Target, an immunity protein 30 domain-containing protein from Lactococcus hodotermopsidis (possibly a single domain of it): MVSNMGKLLEEIKHSLENERDFNKTVNILKPLDEEVLREALICLAIDSQNMNYYFLILQLIQENETWTHHLTASRLLSVSLVSFEGAENIALNHLRRAIELDNDNVELKL

Starting design, an 83-residue minibinder: SRRERLRAHMEFLLRVLERKLESIPPEERERVARKFAAALGKMLAQYLKSVERSGEGDLEEAIETAFEFAREFLRRVKEMLRR

The two are predicted to dock like this:
């Protein structure tokens, strides 16, 4: 039986990769708790190696810049999408920005 | 340090894998684990490239670190698949 996480992953992947509807996908992601969001994007990007998963979190940052979204972006690039040129440097930039926004919380998560 | 960041990324990858395996049927688990192992391989390759490009650090030591991490990753995955 597919779990709630499994159904969520299928919904996100279908919306982004099959329907190719970026805005719908952003709306699916917005209400998610950050840990769920992070896990979902990491899993899906590992599977497909599609940079659009990075662009999704970048859009969320654009709409609501939080330290947690920046940490999610950094880990997405460092774990799932590390083979893309420039990913490490961009990930470090996101980590630096997360620290600037809330140093105490970022240090706890490191 | 590069080693400490690599460790942190591997631990995060293992945590995500463990949660993913709990959410899928047993017959899918080896296939998904292989995808995560490939992701670790890419991380290790980038780690080695980073050491080589910087000219800083010992490349032979970095290679040994990569093998150490690969062995530990596989051991932890085997344990997860047995559960």
């Amino acid at each position: 039986m597919v779990s709630n996480m499994g159904k969520l992953l299928e919904e996100i992947k279908h919306s982004l990769e099959n329907e190719r509807d970026f805005n719908k996908t952003v709306n699916i992601l917005k209400p998610l708790d950050e840990e769920v969001l992070r896990e979902a994007l990491i899993c899906l990007a590992i599977d497909s190696q599609n940079m659009n998963y990075y662009f999704l979190i970048l859009q969320l940052i654009q709409e609501n810049e939080t330290w947690t979204h920046h940490l999610t972006a950094s880990r997405l690039l460092s774990v799932s999408l590390v083979s893309f040129e420039g990913a490490e440097n961009i990930a470090l930039n996101h980590l630096r920005r997360a620290i600037e926004l809330d140093n105490d919380n970022v240090e706890l998560k490191l | 340090s590069r080693r400490e960041r690599l460790r942190a990324h591997m631990e995060f990858l293992l945590r995500v894998l463990e949660r993913k395996l709990e959410s899928i049927p047993p017959e899918e688990r080896e296939r998904v684990a292989r995808k995560f192992a490939a992701a670790l391989g890419k991380m290790l390759a980038q780690y080695l490239k980073s050491v080589e490009r910087s000219g800083e650090g010992d490349l032979e030591e970095a290679i040994e670190t990569a093998f150490e991490f690969a062995r530990e990753f596989l051991r932890r995955v085997k344990e997860m698949l047995r559960r």

The site was largely helical. It included hydrophobic target residues such as I42, I46, V79 and V82, and charged ones such as E35, R38, E39, D47, R75 and E88. All structures and binding outcomes described here were computed, not measured. Each mutant was built on and compared with the template, meaning the best design up to that point, and every substitution was in the binder. The first template was the starting design, which could not be placed reliably on the target.

With F12→N, in the binder's first helix, predicted binding deteriorated versus the template. The substitution exchanged an aromatic ring for a small polar amide. Neither design had a reliable pose, so no contact could explain the difference, and F12 stayed.

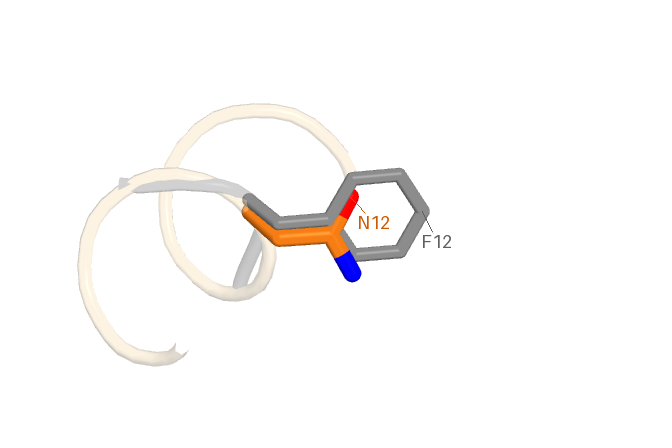
F12→N, with the old binder laid onto the new pose and no target residue near enough to draw; close-ups show the old side chain in gray, the new one in orange and target residues in blue. These views use one predicted model apiece and draw its polar contacts as dashes; the discussion ignores those that don't recur across predictions.

The double mutant H9→Y with K35→N was predicted to be affinity-lowering. It enlarged a ring in the first helix and removed a positive charge from the second. The binding mode again remained uncertain, neither substitution could be singled out, and both were dropped.

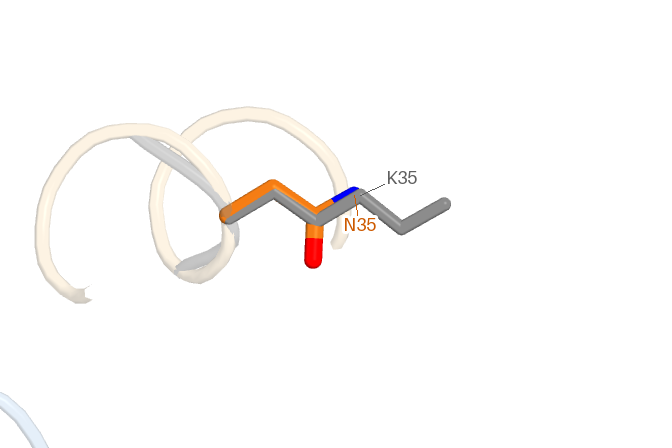
K35→N, with the old binder laid onto the new pose and no target residue within drawing range.

Bearing F12→Y, the binder was predicted to bind the target more strongly. A credible pose now emerged, in which Y12 lay against target R38 and I42. An aromatic ring can cover both a branched hydrocarbon and the aliphatic stem of an arginine. Phenylalanine could in principle have done the same, however, and the contacts did not reveal what the hydroxyl added. This mutant became the template.

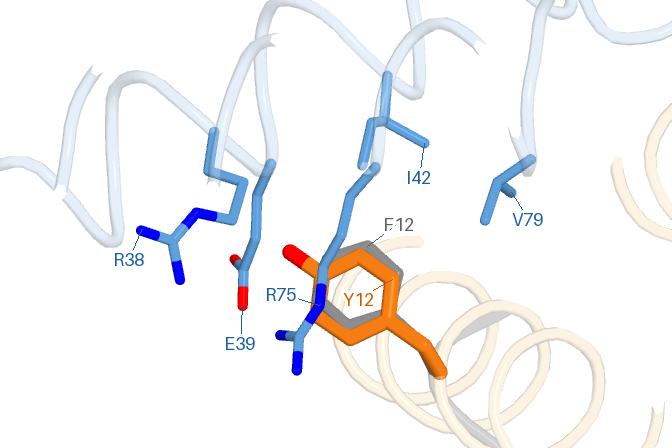
F12→Y, with target R38, E39, I42, R75 and V79.

The H9→N mutant was expected to gain affinity. H9 had rested on target S78 and V79, whereas N9 kept the V79 contact and formed a hydrogen bond to target R75. A compact amide able to accept a bond from arginine plausibly suited this partly polar spot, although binder K35 also stopped packing against target D47. N9 was carried forward.

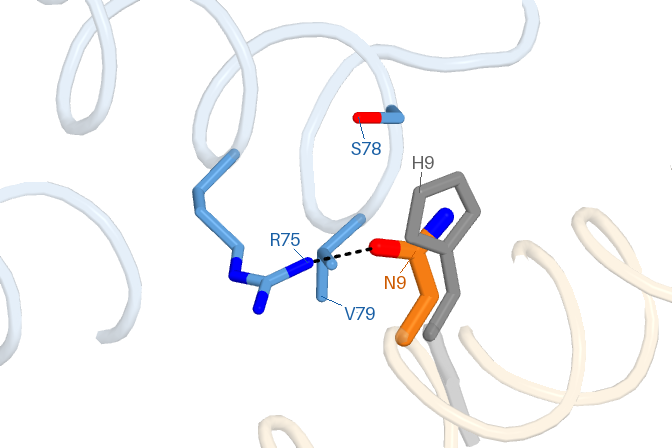
H9→N, with target R75, S78 and V79.

Under L13→I, in the first helix, modelled engagement of the target was reduced. L13 had packed against target V79. I13 touched both V79 and I46, and binder K35 regained its packing with target D47, so the contacts did not account for the decline. Branching at the β-carbon may have sat less comfortably in the helix. L13 was kept.

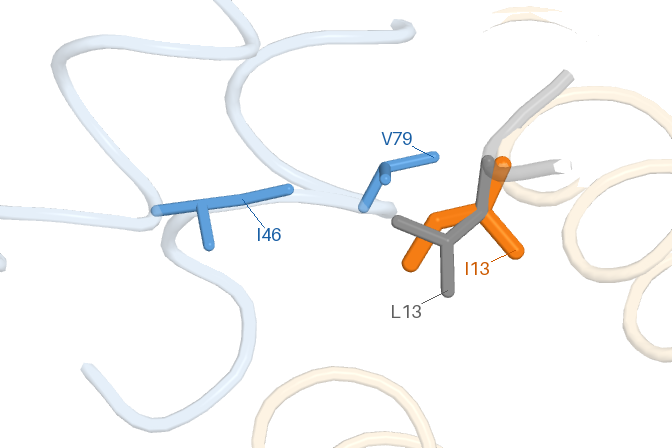
L13→I, with target I46 and V79.

With S23→N, near the end of the first helix, predicted binding held about steady. S23 had only grazed target S3 and G6. The longer N23 settled against S3, and binder N9 picked up a hydrogen bond to target S78. These additions brought no evident benefit, which suggested that position 23 was peripheral, and the template was unchanged.

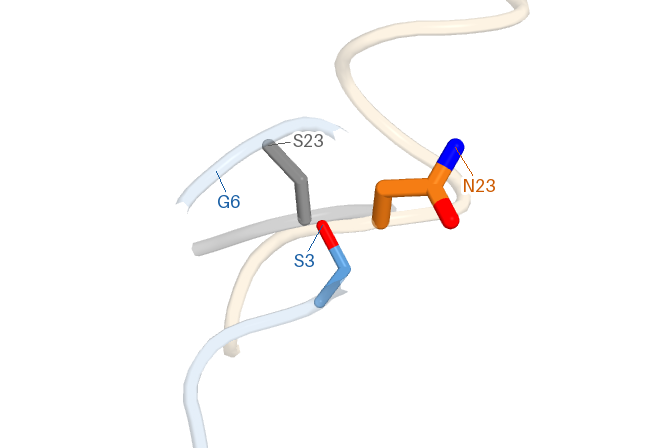
S23→N, with target S3 and G6.

M43→P, in the second helix, was predicted to be strongly affinity-lowering. M43 had packed against target V79, and the mutant no longer had a dependable pose. Proline lacks both methionine's reach and the backbone NH needed within a helix, so it probably removed a hydrophobic contact and distorted the helix at once. It was not retained.

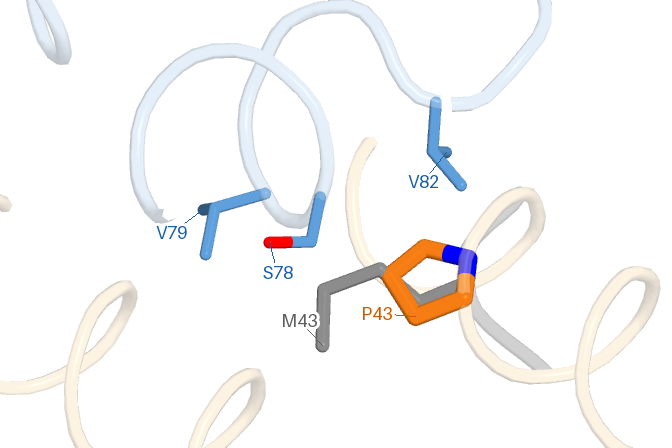
M43→P, with the mutant laid onto the earlier design's pose beside target S78, V79 and V82.

Bearing A39→Q and S50→N, both in the second helix, the binder was predicted to bind much more strongly. A39 had contacted only target I46. Q39 kept that contact, lay against target S80, and hydrogen-bonded to target Q49 and to the backbone of V79 and S80. Glutamine can offer a nonpolar stem to isoleucine while its amide reaches polar main-chain groups beyond.

N50, like S50, merely brushed target E88. Elsewhere, binder K35 came to rest on target I46, and binder Q46 lost a hydrogen bond to target E88. The contacts pointed toward position 39, but neither substitution was tested alone, so the gain belonged to the pair. Both entered the template.

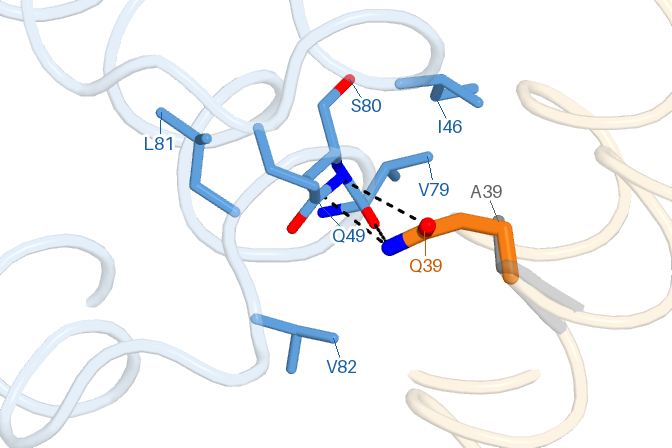
A39→Q, with target I46, Q49, V79, S80, L81 and V82.

The N9→K mutant was expected to lose a great deal of affinity. N9 had bonded to target R75 and packed against V79, while the mutant could not be positioned with confidence. Lysine cannot accept a hydrogen bond from arginine, and its long, positive side chain was likely repelled by R75. N9 remained.

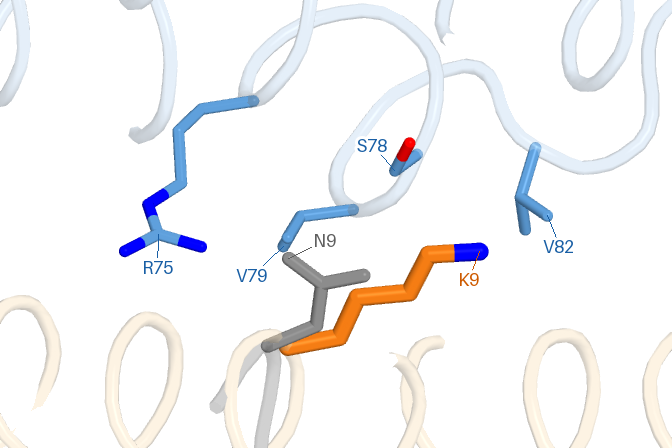
N9→K, with the mutant laid onto the earlier design's pose beside target R75, S78, V79 and V82.

Under V16→T, in the first helix, modelled engagement was sharply reduced. V16 had packed against target I42, and with T16 the pose became unreliable. Threonine is nearly the shape of valine but has a hydroxyl in place of one methyl, so the likely cost was a polar group pressed against a hydrophobic surface. V16 was kept.

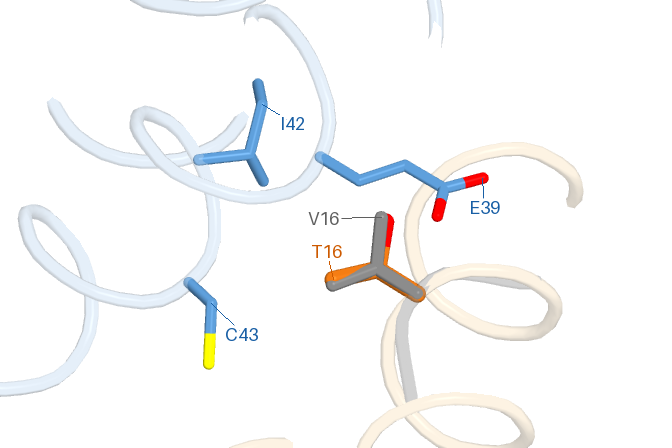
V16→T, with the mutant laid onto the earlier design's pose beside target E39, I42 and C43.

With L13→F, predicted binding stayed about level with the template. The ring preserved leucine's contact with target V79 and extended to I46. The position evidently had room for a larger hydrophobic group, but reaching I46 had brought no gain with either phenylalanine or isoleucine. The template retained L13.

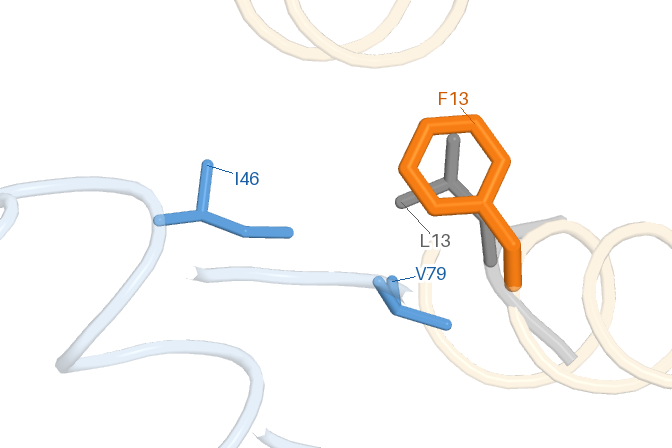
L13→F, with target I46 and V79.

F36→Y together with M43→Y, both in the second helix, was predicted to be strongly affinity-lowering. Y36 lay on target I46 as F36 had. Y43 contacted target V82 instead of V79, and binder Q39 lost its hydrogen bond to target Q49. The rigid ring may have been unable to follow methionine's path to V79, or an added hydroxyl may have been poorly accommodated. The two effects could not be separated, and neither substitution was kept.

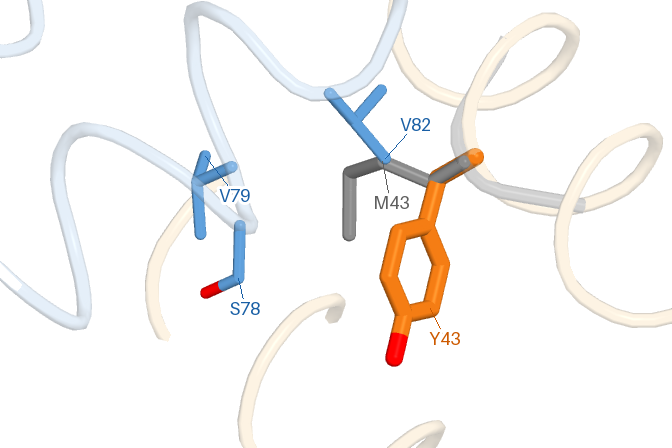
M43→Y, with target S78, V79 and V82.

Bearing N9→Q and K35→Y, the binder was predicted to bind far less strongly. In the template, N9 had engaged target R75 and V79, while K35 had lain along target I46 and formed a salt bridge with D47. The mutant had no trustworthy pose. A longer amide might have overshot R75, and tyrosine could not supply the charge for D47, but either or both could have been responsible. The pair was discarded.

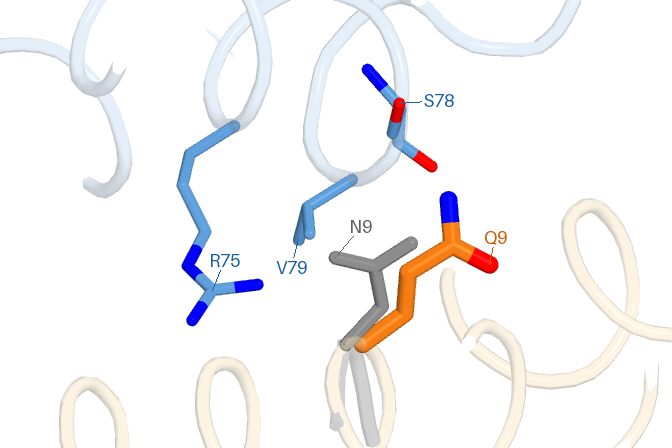
N9→Q, with the mutant laid onto the earlier design's pose beside target R75, S78 and V79.

The Q46→H mutant, altered in the second helix, was expected to lose affinity. Binder Q46 had packed against target V82, and H46 touched both V82 and E88. The added contact did not explain the loss, though a rigid ring may have fitted this loop edge less well than a flexible amide. Q46 stayed.

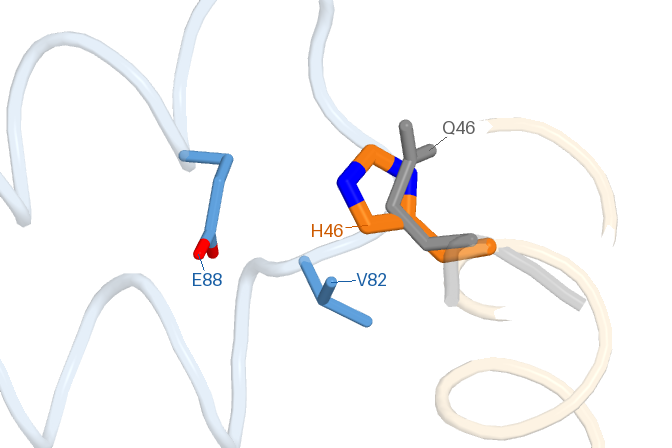
Q46→H, with target V82 and E88.

Under K35→H combined with the reversion N50→S, modelled engagement was reduced. H35 only skimmed target I46 and D47, giving up lysine's packing and salt bridge, and binder Q39 lost its bond to target Q49. New hydrogen bonds ran from binder S50 and Q46 to target E88, and from binder Y12 to target R38, yet they did not compensate. The shorter, mostly neutral histidine was a plausible cause, although it was not tested alone. The template was unchanged.

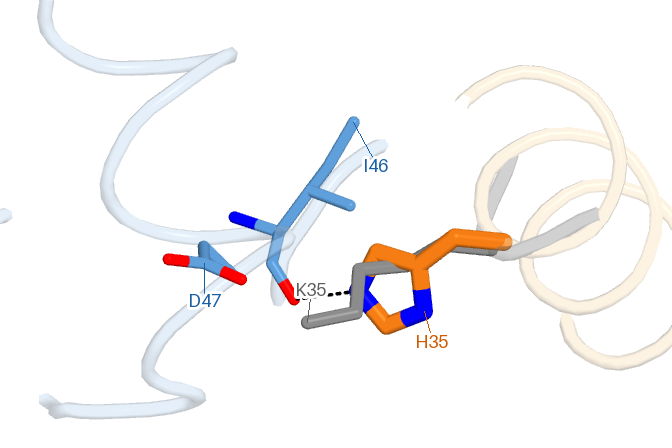
K35→H, with target I46 and D47.

With Y12→M, predicted binding improved over the template. Y12 had by then been touching target R38, I42 and R75. M12 kept R38 and I42, and binder R15 gained packing against target E39. A flexible nonpolar chain may have fitted this surface better than either aromatic ring, while offering the coverage that asparagine lacked. Binder Q39 lost its bond to target Q49, which suggested that this bond was dispensable. M12 was adopted.

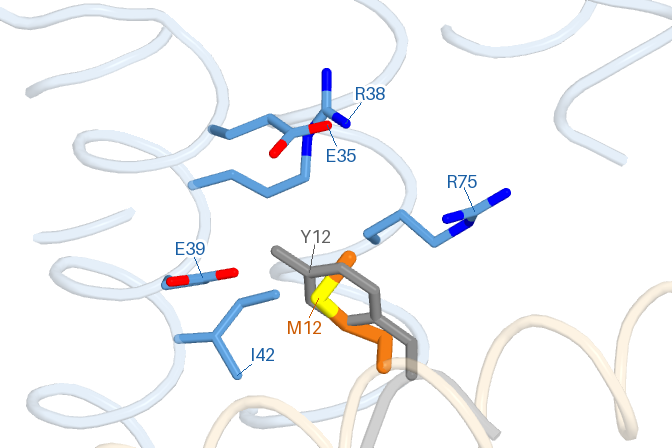
Y12→M, with target E35, R38, E39, I42 and R75.

This mutant was the best design overall. It differed from the start by H9→N, F12→M, A39→Q and S50→N, and it had a confidently modelled interface and far better predicted binding.

Final design: SRRERLRANMEMLLRVLERKLESIPPEERERVARKFAAQLGKMLAQYLKNVERSGEGDLEEAIETAFEFAREFLRRVKEMLRR

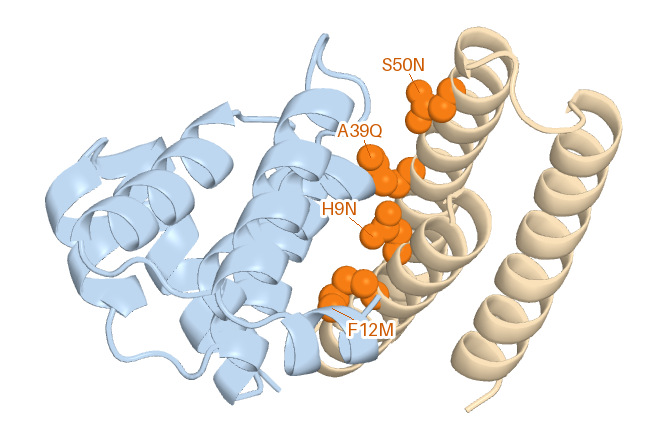
The whole final complex, with the target in pale blue, the binder in pale orange and side chains that differ from the start as orange spheres.

Taken together, the predictions favored two binder helices presenting nonpolar side chains to target I42, I46 and V79. Binder M12 and V16 covered I42, F36 covered I46, and L13 and M43 met V79. Methionine was the best residue tried at position 12, valine was strongly preferred to threonine at 16, and position 13 accepted leucine or phenylalanine better than isoleucine.

Around this core, the predictions favored well-placed polar groups. Position 9 did best with a small neutral amide, although in the final model N9 retained its V79 packing without the earlier bond to target R75. Glutamine at 39, introduced along with N50, bonded to the target backbone at V79 and S80, and glutamine was preferred to histidine at 46, beside target V82. Positive side chains matched the target's acidic residues, with binder K35 pairing with D47, R15 with E35 and E39, and R19 with E39. Binder R5 and K20 added packing on target L92 and C43, respectively.

The predictions disfavored lysine at position 9 near target R75, small polar residues at 12 or 16, and proline at 43. More tentatively, because these substitutions came only in pairs, they disfavored replacing K35 or placing tyrosines at 36 and 43. Extra contacts with target S3 or E88 did not by themselves signal better predicted binding.